Reading the interface between a minibinder and a bacterial heme-binding protein

The target, a bacterial heme-binding protein, has this sequence: MPALKGVLMFETTSISLSEAIKARDAIVNAMTSADSPGALAITDSNGIEVLCMRQNGAPARMLGRARAKAYTAARLGIDTVVFRDDFVKASSRSLGDWGDPKLTTLQGGLVIKSKTNHVIGGIAMSGNSTMRDQALASIGLQALEV

The starting design is a 77-residue minibinder: MLIMRIKIKAKNKGEAWVAKEEDDNEVIDKVEKAVNSSPDPKYKLYEVEFDATYDDEKNPEGYYIVTLDVYLVPKEN

Predicted starting complex, target first:
Amino acid sequence: MPALKGVLMFETTSISLSEAIKARDAIVNAMTSADSPGALAITDSNGIEVLCMRQNGAPARMLGRARAKAYTAARLGIDTVVFRDDFVKASSRSLGDWGDPKLTTLQGGLVIKSKTNHVIGGIAMSGNSTMRDQALASIGLQALEV
Amino acid sequence: MLIMRIKIKAKNKGEAWVAKEEDDNEVIDKVEKAVNSSPDPKYKLYEVEFDATYDDEKNPEGYYIVTLDVYLVPKEN
């Protein structure tokens, strides 16, 4: 039996702005004086930004990093640490070989999945160690009701 | 003005890409924090720029070199 019966179009789902705001607020609320000011990016399922934030004092390049991490997670459907370790380190391929110059291997980008396990976006922080960036992004994920 | 050069070994192009990004992330952050927190007014006249390259081919010892150069460049105004 075919998986699809002659559909004319189909729907995809992305994170809403209101859910992105919940994630952003949860991350900000979890940060302490030990954290450096950083930047946040949350994208839809296609890697297009829904919400971006740069905290006062964070270098401008932190936003670019956060955007690249969130983009990569959304576009590939895998966390950036998994992309780095399981796909890039094991290959002889450079960035150009992957066919998308916006991809990054920096840890800290997480896939946003719905309750039905569909990729609905990507989320990332930058500004601290990559381990801390990922932990903060994970706190944002845990605040979502998707 | 070149102020720092870092070289890292990588066994393949994927590892070279990862090393370039990880060293850029760590070195850039440390250098920028040091420059931005310095009381020396001379650093207010400069900004930090970075350039990272890696070999297209393995060297005779069988690995790639990733080079990160760190510069201080005058601000435009």

All structures and binding effects here are inferred by computation rather than measured.

The target site has a positively charged end, formed by R61 and R65, a middle around T104, T105 and L106, and a stretch running from R84 through the S91 to S94 loop to L95. The binder lays its first helix across this surface. Binder N12 and K13 meet the loop, W17, V18 and E21 cover the middle, E22 pairs with target R84, and N25, I28, D29 and E32 face the charged end.

Each candidate is made from the best design so far and compared with it. Substitutions always refer to the binder.

What does G14D do, placing an acid early in the helix?

Result: The candidate ranks lower. G14 only grazes target V88, S91, S92 and R93, and with aspartate the binder cannot be placed reliably. There may be little room for a side chain against this loop.

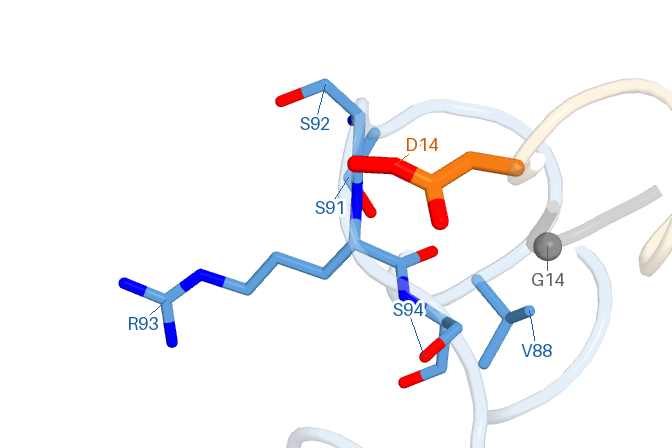
G14D beside target V88 and S91 to S94, with the old side chain gray, the new one orange and target residues blue. The close-ups each come from a single predicted structure, whose polar contacts are dashed; the description keeps to bonds found in a majority of the models.

How does W17E + I28L fare, trading an aromatic ring for an acid and reshaping a hydrophobic side chain?

Result: Predicted binding is essentially unchanged, and the starting design stays. W17 lies against target F83, V88, S94, L95, W98, L103 and T105, whereas E17 keeps only S94 and L95. L28 rests on target R61 as isoleucine does. The tryptophan's broad footprint seems to be worth less than its size suggests.

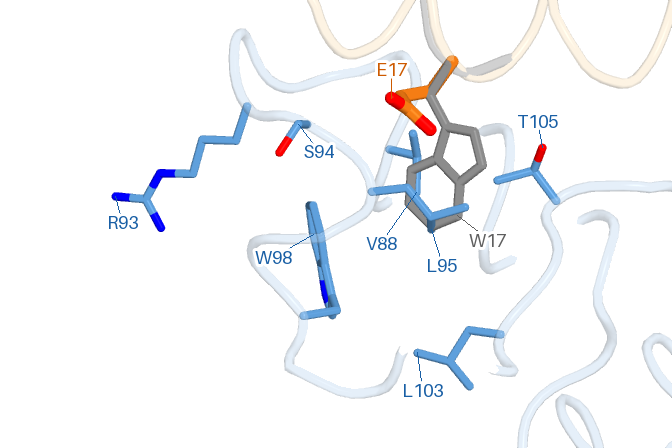
W17E with target V88, S94, L95, W98 and T105.

What about N12H + N25E, which replaces asparagines in the loop before the helix and in the helix itself?

Result: This is a poorer predicted binder. N12 normally touches target S92, while N25 hydrogen-bonds to R65 and leans on L106. The candidate has no dependable bound arrangement, and neither substitution can be singled out.

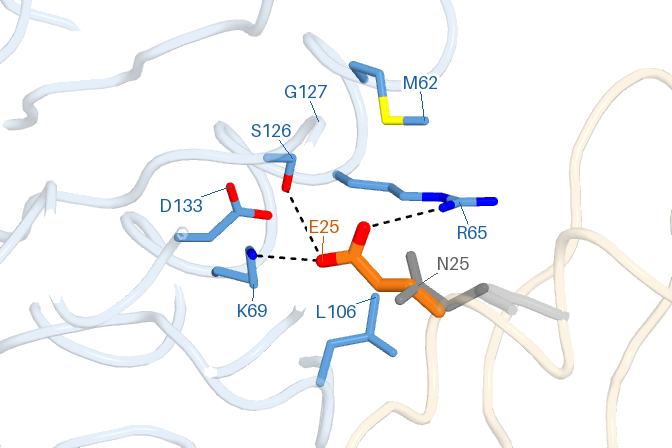
N25E with target M62, R65 and L106.

What happens with neighboring tyrosines, K13Y + G14Y?

Result: Predicted binding is reduced. Beforehand K13 rests on target S94 and G14 sits beside the same loop; afterwards the binder's position is uncertain. Crowding at 14 would agree with G14D, though the loss of lysine may also matter.

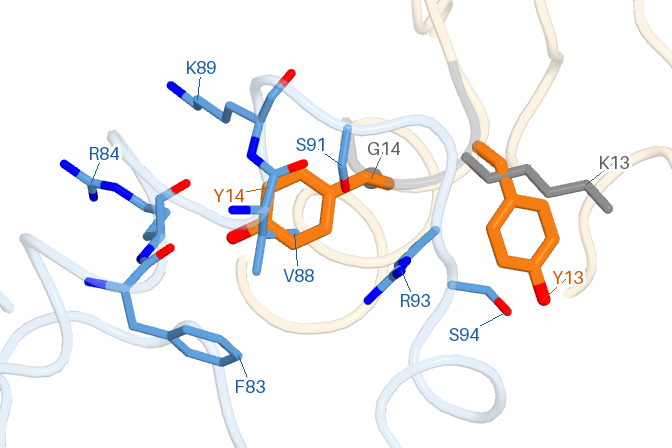
K13Y + G14Y overlaid on the earlier design's pose, near target V88, S91, R93 and S94.

What does I28L do on its own?

Result: It ranks about level with the starting design and is not kept. Either isomer lies against target R61, whose long side chain offers a nonpolar surface that appears indifferent to the branching.

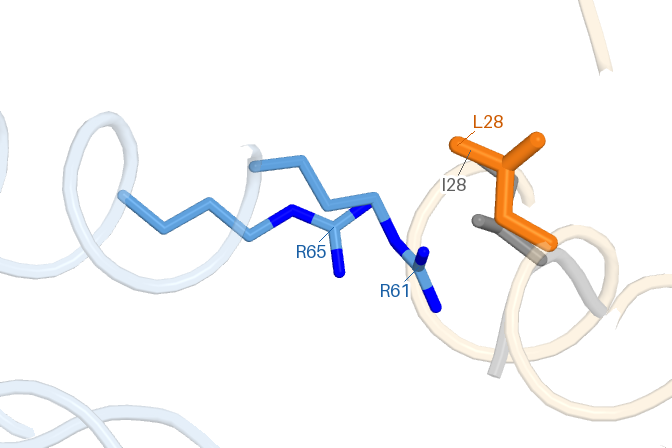
I28L beside target R61 and R65.

How do the acids of W17E + N25E behave together?

Result: Predicted binding holds about steady, so neither is adopted. E17 gives up most of the tryptophan's contacts but touches target S94 and L95 and hydrogen-bonds to the L95 backbone. E25 loses the asparagine's bond to target R65 and merely brushes N128, S129 and T130. Its tolerance here casts some suspicion on histidine in N12H + N25E, although opposing effects could be cancelling.

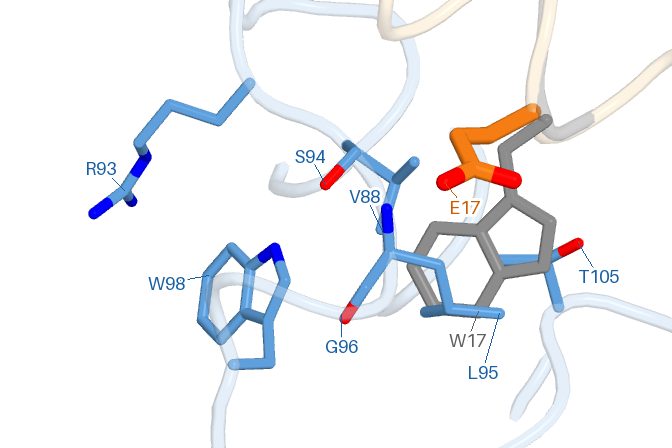
W17E with target S94, L95, G96 and W98.

What follows from V18Q + E21H, at the center of the interface?

Result: The pair scores below the starting design. V18 fits against target R84, K89 and T105, and E21 hydrogen-bonds to T104 and T105, including the T105 backbone. No trustworthy complex emerges once they are replaced. Losing the compact hydrophobic group, the carboxylate or both could be responsible.

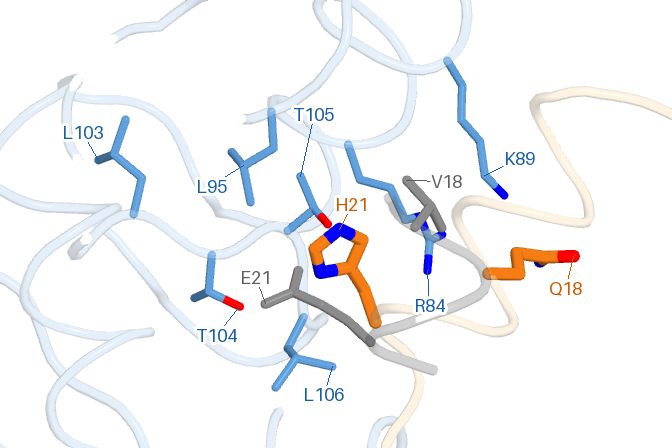
V18Q + E21H with target R84, K89, T104 and T105.

How does the binder's loop respond to N12L?

Result: Predicted binding is reduced. Asparagine sits against target S92, while the leucine version finds no well-defined placement. The side chains are similar in size, so the lost polarity probably matters beside this serine-rich target loop.

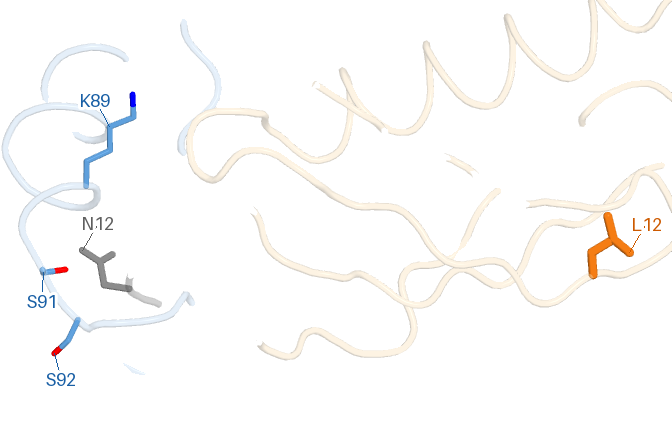
N12L overlaid on the earlier design's pose, near target K89, S91 and S92.

And W17D, with a shorter acid than the glutamate already tried?

Result: This is a better predicted binder, and it becomes the best design so far. D17 exchanges the ring's broad packing for contact with target S94 and L95 and a hydrogen bond to the L95 backbone. A carboxylate is a good partner for a backbone NH. E17 can form that bond too, so aspartate's advantage may lie in its shorter, less flexible side chain.

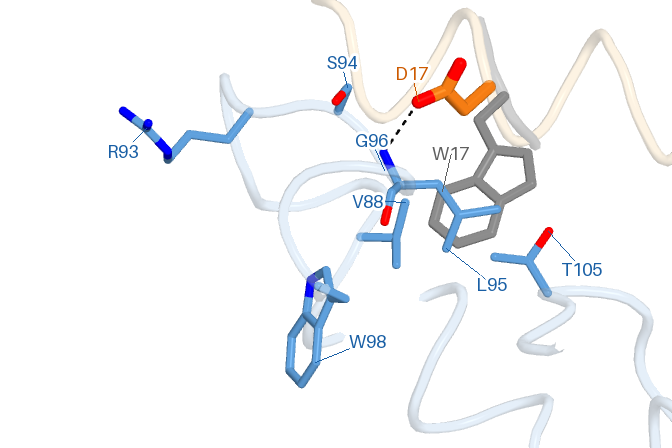
W17D with target S94, L95, G96 and W98.

With D17 in place, what does N12L do?

Result: It ranks far lower. In this background N12 hydrogen-bonds to the backbone of target S91 as well as touching S92. A leucine side chain cannot make that bond, which may be why the binding geometry again becomes uncertain.

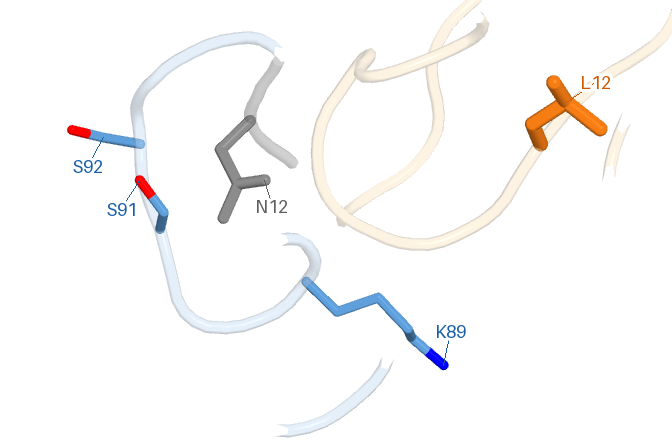
N12L superimposed on the earlier design's pose, with target K89, S91 and S92.

What if the middle of the helix becomes more hydrophobic through E21L?

Result: Predicted binding is greatly reduced. E21 touches target L106 and hydrogen-bonds to T104 and T105, and the leucine candidate has no reliable docking position. This substitution stands alone, so it suggests that the polar bonds to the threonines help anchor the helix.

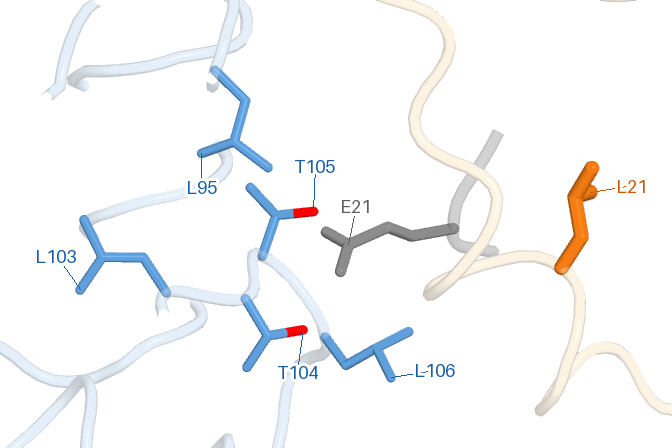
E21L overlaid on the earlier design's pose, near target T104, T105 and L106.

What comes of D24G, which removes a helix side chain at the edge of the interface?

Result: The candidate scores far above the best design so far and replaces it. D24 only skims target R65, and G24 makes no lasting target contact. Elsewhere, binder G14 loses a backbone hydrogen bond to target R93, V18 its contact with V88, and D29 its salt bridge to R61. The contacts do not explain this gain.

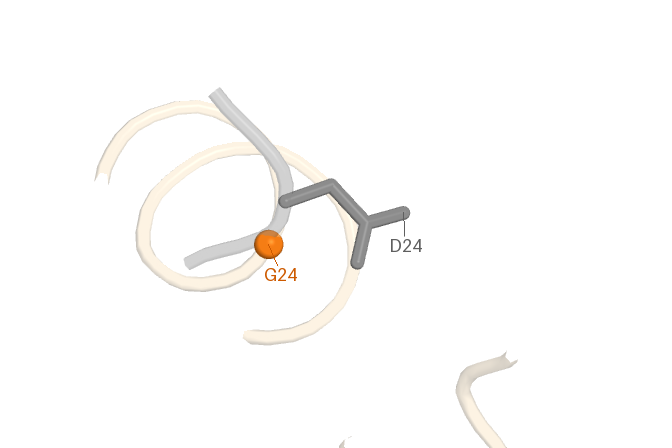
D24G, with no target residue near enough to be drawn.

How does N12F + K13G fare, adding a ring and removing the side chain next door?

Result: It is a much poorer predicted binder. N12 now lightly touches target K89 and S91, and K13 lies on S94; the candidate cannot be positioned with confidence. A hydrophobic residue at 12 recalls N12L, but glycine might also loosen the start of the helix.

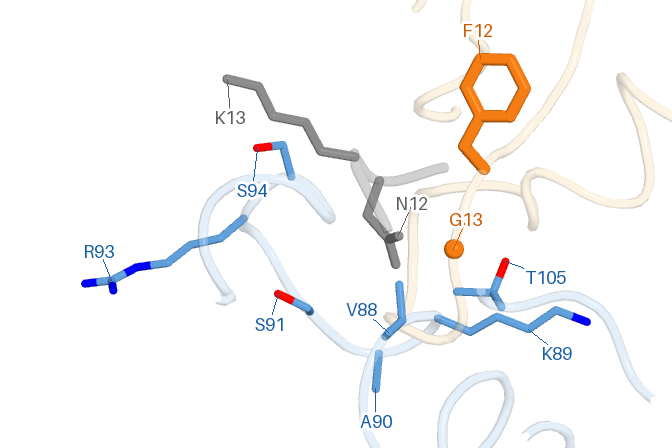
N12F + K13G overlaid on the earlier design's pose, near target K89, S91 and S94.

What happens when tryptophan returns alongside a serine, in N12S + D17W?

Result: Predicted binding is roughly unchanged, so N12 and D17 stay. S12 grazes target S91, much as asparagine does. W17 gives up the bond to the target L95 backbone and regains broad packing that includes F83, V88, W98 and L103. Position 17 seems to accept either mode of contact here, though the serine's effect is not separated out.

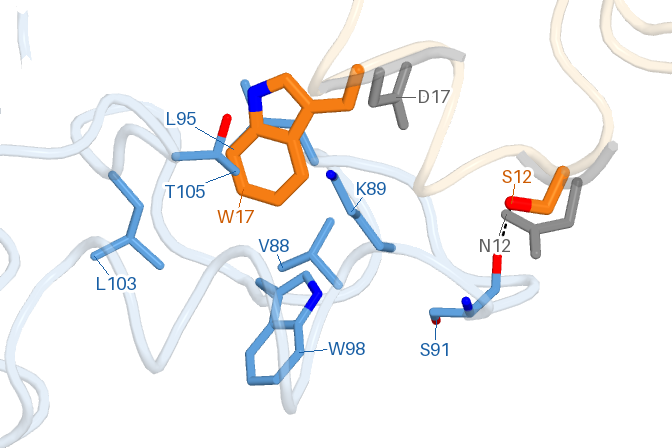
N12S + D17W with target V88, S91, L95 and W98.

What about I28L + F50V, which pairs a helix substitution with one in the binder's second strand?

Result: Predicted binding is improved, and both are carried forward. L28 keeps the contact with target R61, and neither F50 nor V50 steadily touches the target. Binder V18 regains target V88, and D29 its salt bridge to R61. Since I28L alone is neutral in the starting design, V50 may be adjusting how the helix sits, but no candidate isolates it.

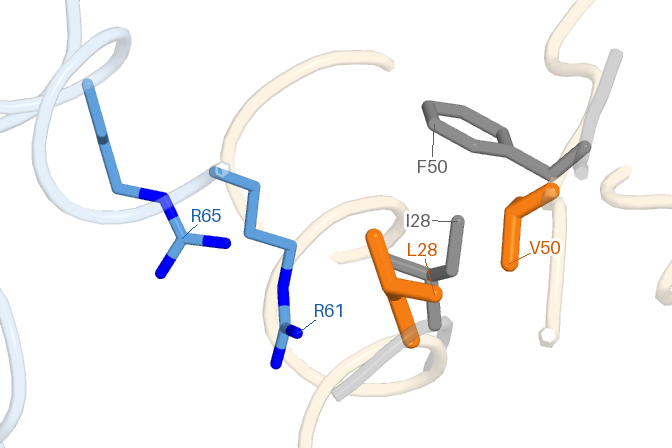
I28L + F50V with target R61 and R65.

How does a neutral polar side chain do early in the helix, with G14Q?

Result: The candidate ranks lower. Where glycine makes only glancing contact, Q14 presses on target V88, S91, S92 and R93 and hydrogen-bonds to the S91 and S92 backbone. However, binder N12 loses target S92, and K13 and D17 both lose S94. Glutamine appears to win its contacts by displacing its neighbors.

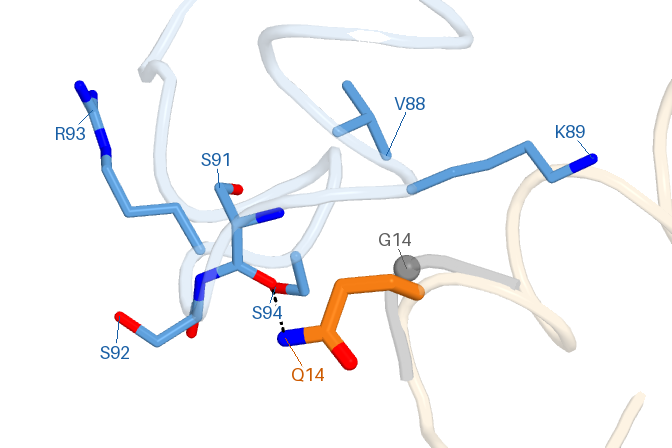
G14Q with target V88 and S91 to S94.

What is the effect of D17Y + V18Q, enlarging adjacent helix residues?

Result: It scores far below the best design so far. The substitutions remove the aspartate bonded to the target L95 backbone and the valine nestled among R84, V88, K89 and T105, and no convincing complex is modelled. Both candidates containing V18Q rank lower, which implicates it without separating it from its partners.

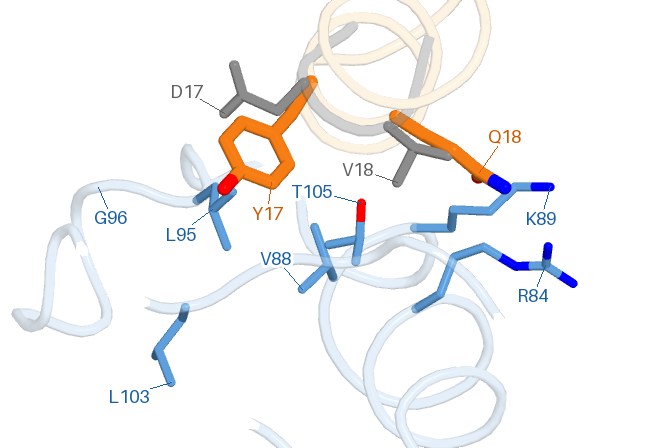
D17Y + V18Q overlaid on the earlier design's pose, near target R84, V88, K89 and L95.

What does D29E do, lengthening an acid late in the helix?

Result: It is predicted to bind more weakly. D29 forms salt bridges with target R61 and R65, whereas E29 pairs only with R65. The charge is the same, so the placement of the carboxylate probably matters.

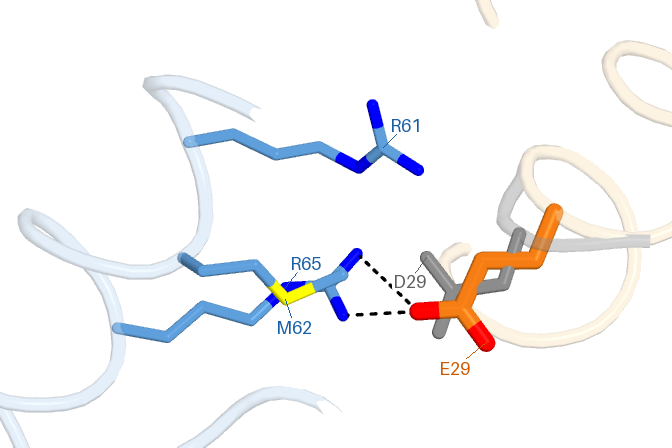
D29E with target R61, M62 and R65.

And if that position turns hydrophobic, with D29L?

Result: Predicted binding is reduced. L29 forfeits the salt bridges and only brushes target M62, G127, N128 and S129, while binder N25 stops packing against R65. Binder G14 gains a backbone hydrogen bond to target R93, and E22 gains packing with R84 and L106, apparently too little to compensate.

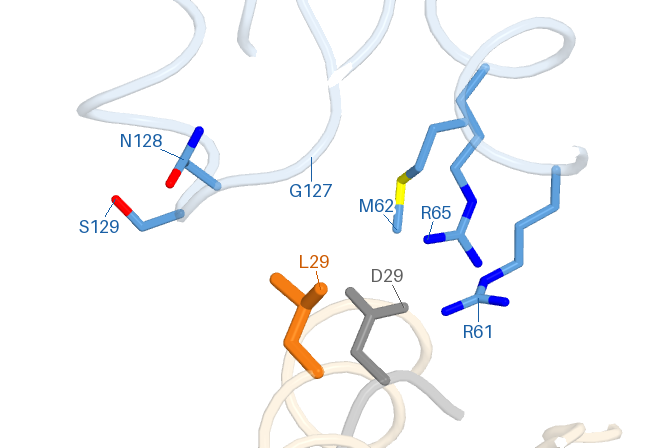
D29L with target R61, M62, R65 and G127 to S129.

The best design overall carries W17D + D24G + I28L + F50V, ranks far higher than the start and has a confidently predicted interface. Its sequence is: MLIMRIKIKAKNKGEADVAKEEDGNEVLDKVEKAVNSSPDPKYKLYEVEVDATYDDEKNPEGYYIVTLDVYLVPKEN

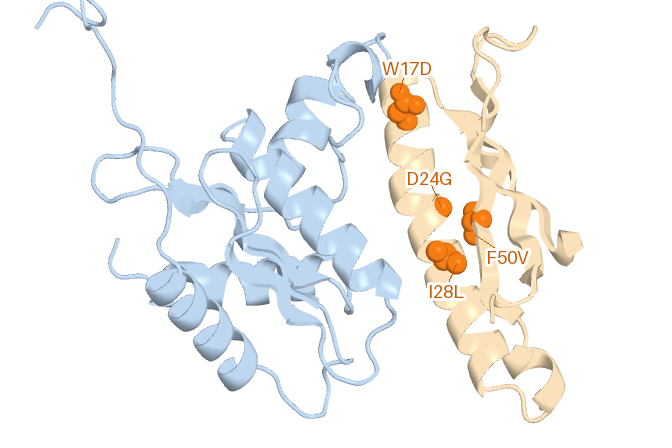
The final complex, with the target pale blue, the binder pale orange and the side chains that differ from the start as orange spheres.

What, then, does this target want from a binder? The predictions favor a helix with well-placed acids. Binder E21 hydrogen-bonds to target T104 and T105, and D29 bridges R61 and R65; leucine at either position, or glutamate at 29, ranks lower. Binder E22 and E32 pair with target R84 and R61 respectively, though neither is varied. At 17 the predictions favor aspartate against the target L95 backbone, although tryptophan keeps level when paired with S12.

Around these acids, the preferred design has a compact valine at 18, an asparagine at 25 bonded to target R65, and an aliphatic residue at 28 against R61. Facing the target's S91 to S94 loop, it keeps K13, a small polar residue at 12 and glycine at 14. Glycine at 24 is strongly favored for reasons the contacts leave open, and valine at 50 is supported only together with L28. The predictions argue against hydrophobic residues at 12, added bulk at 14, and new contacts that come at the expense of neighboring ones.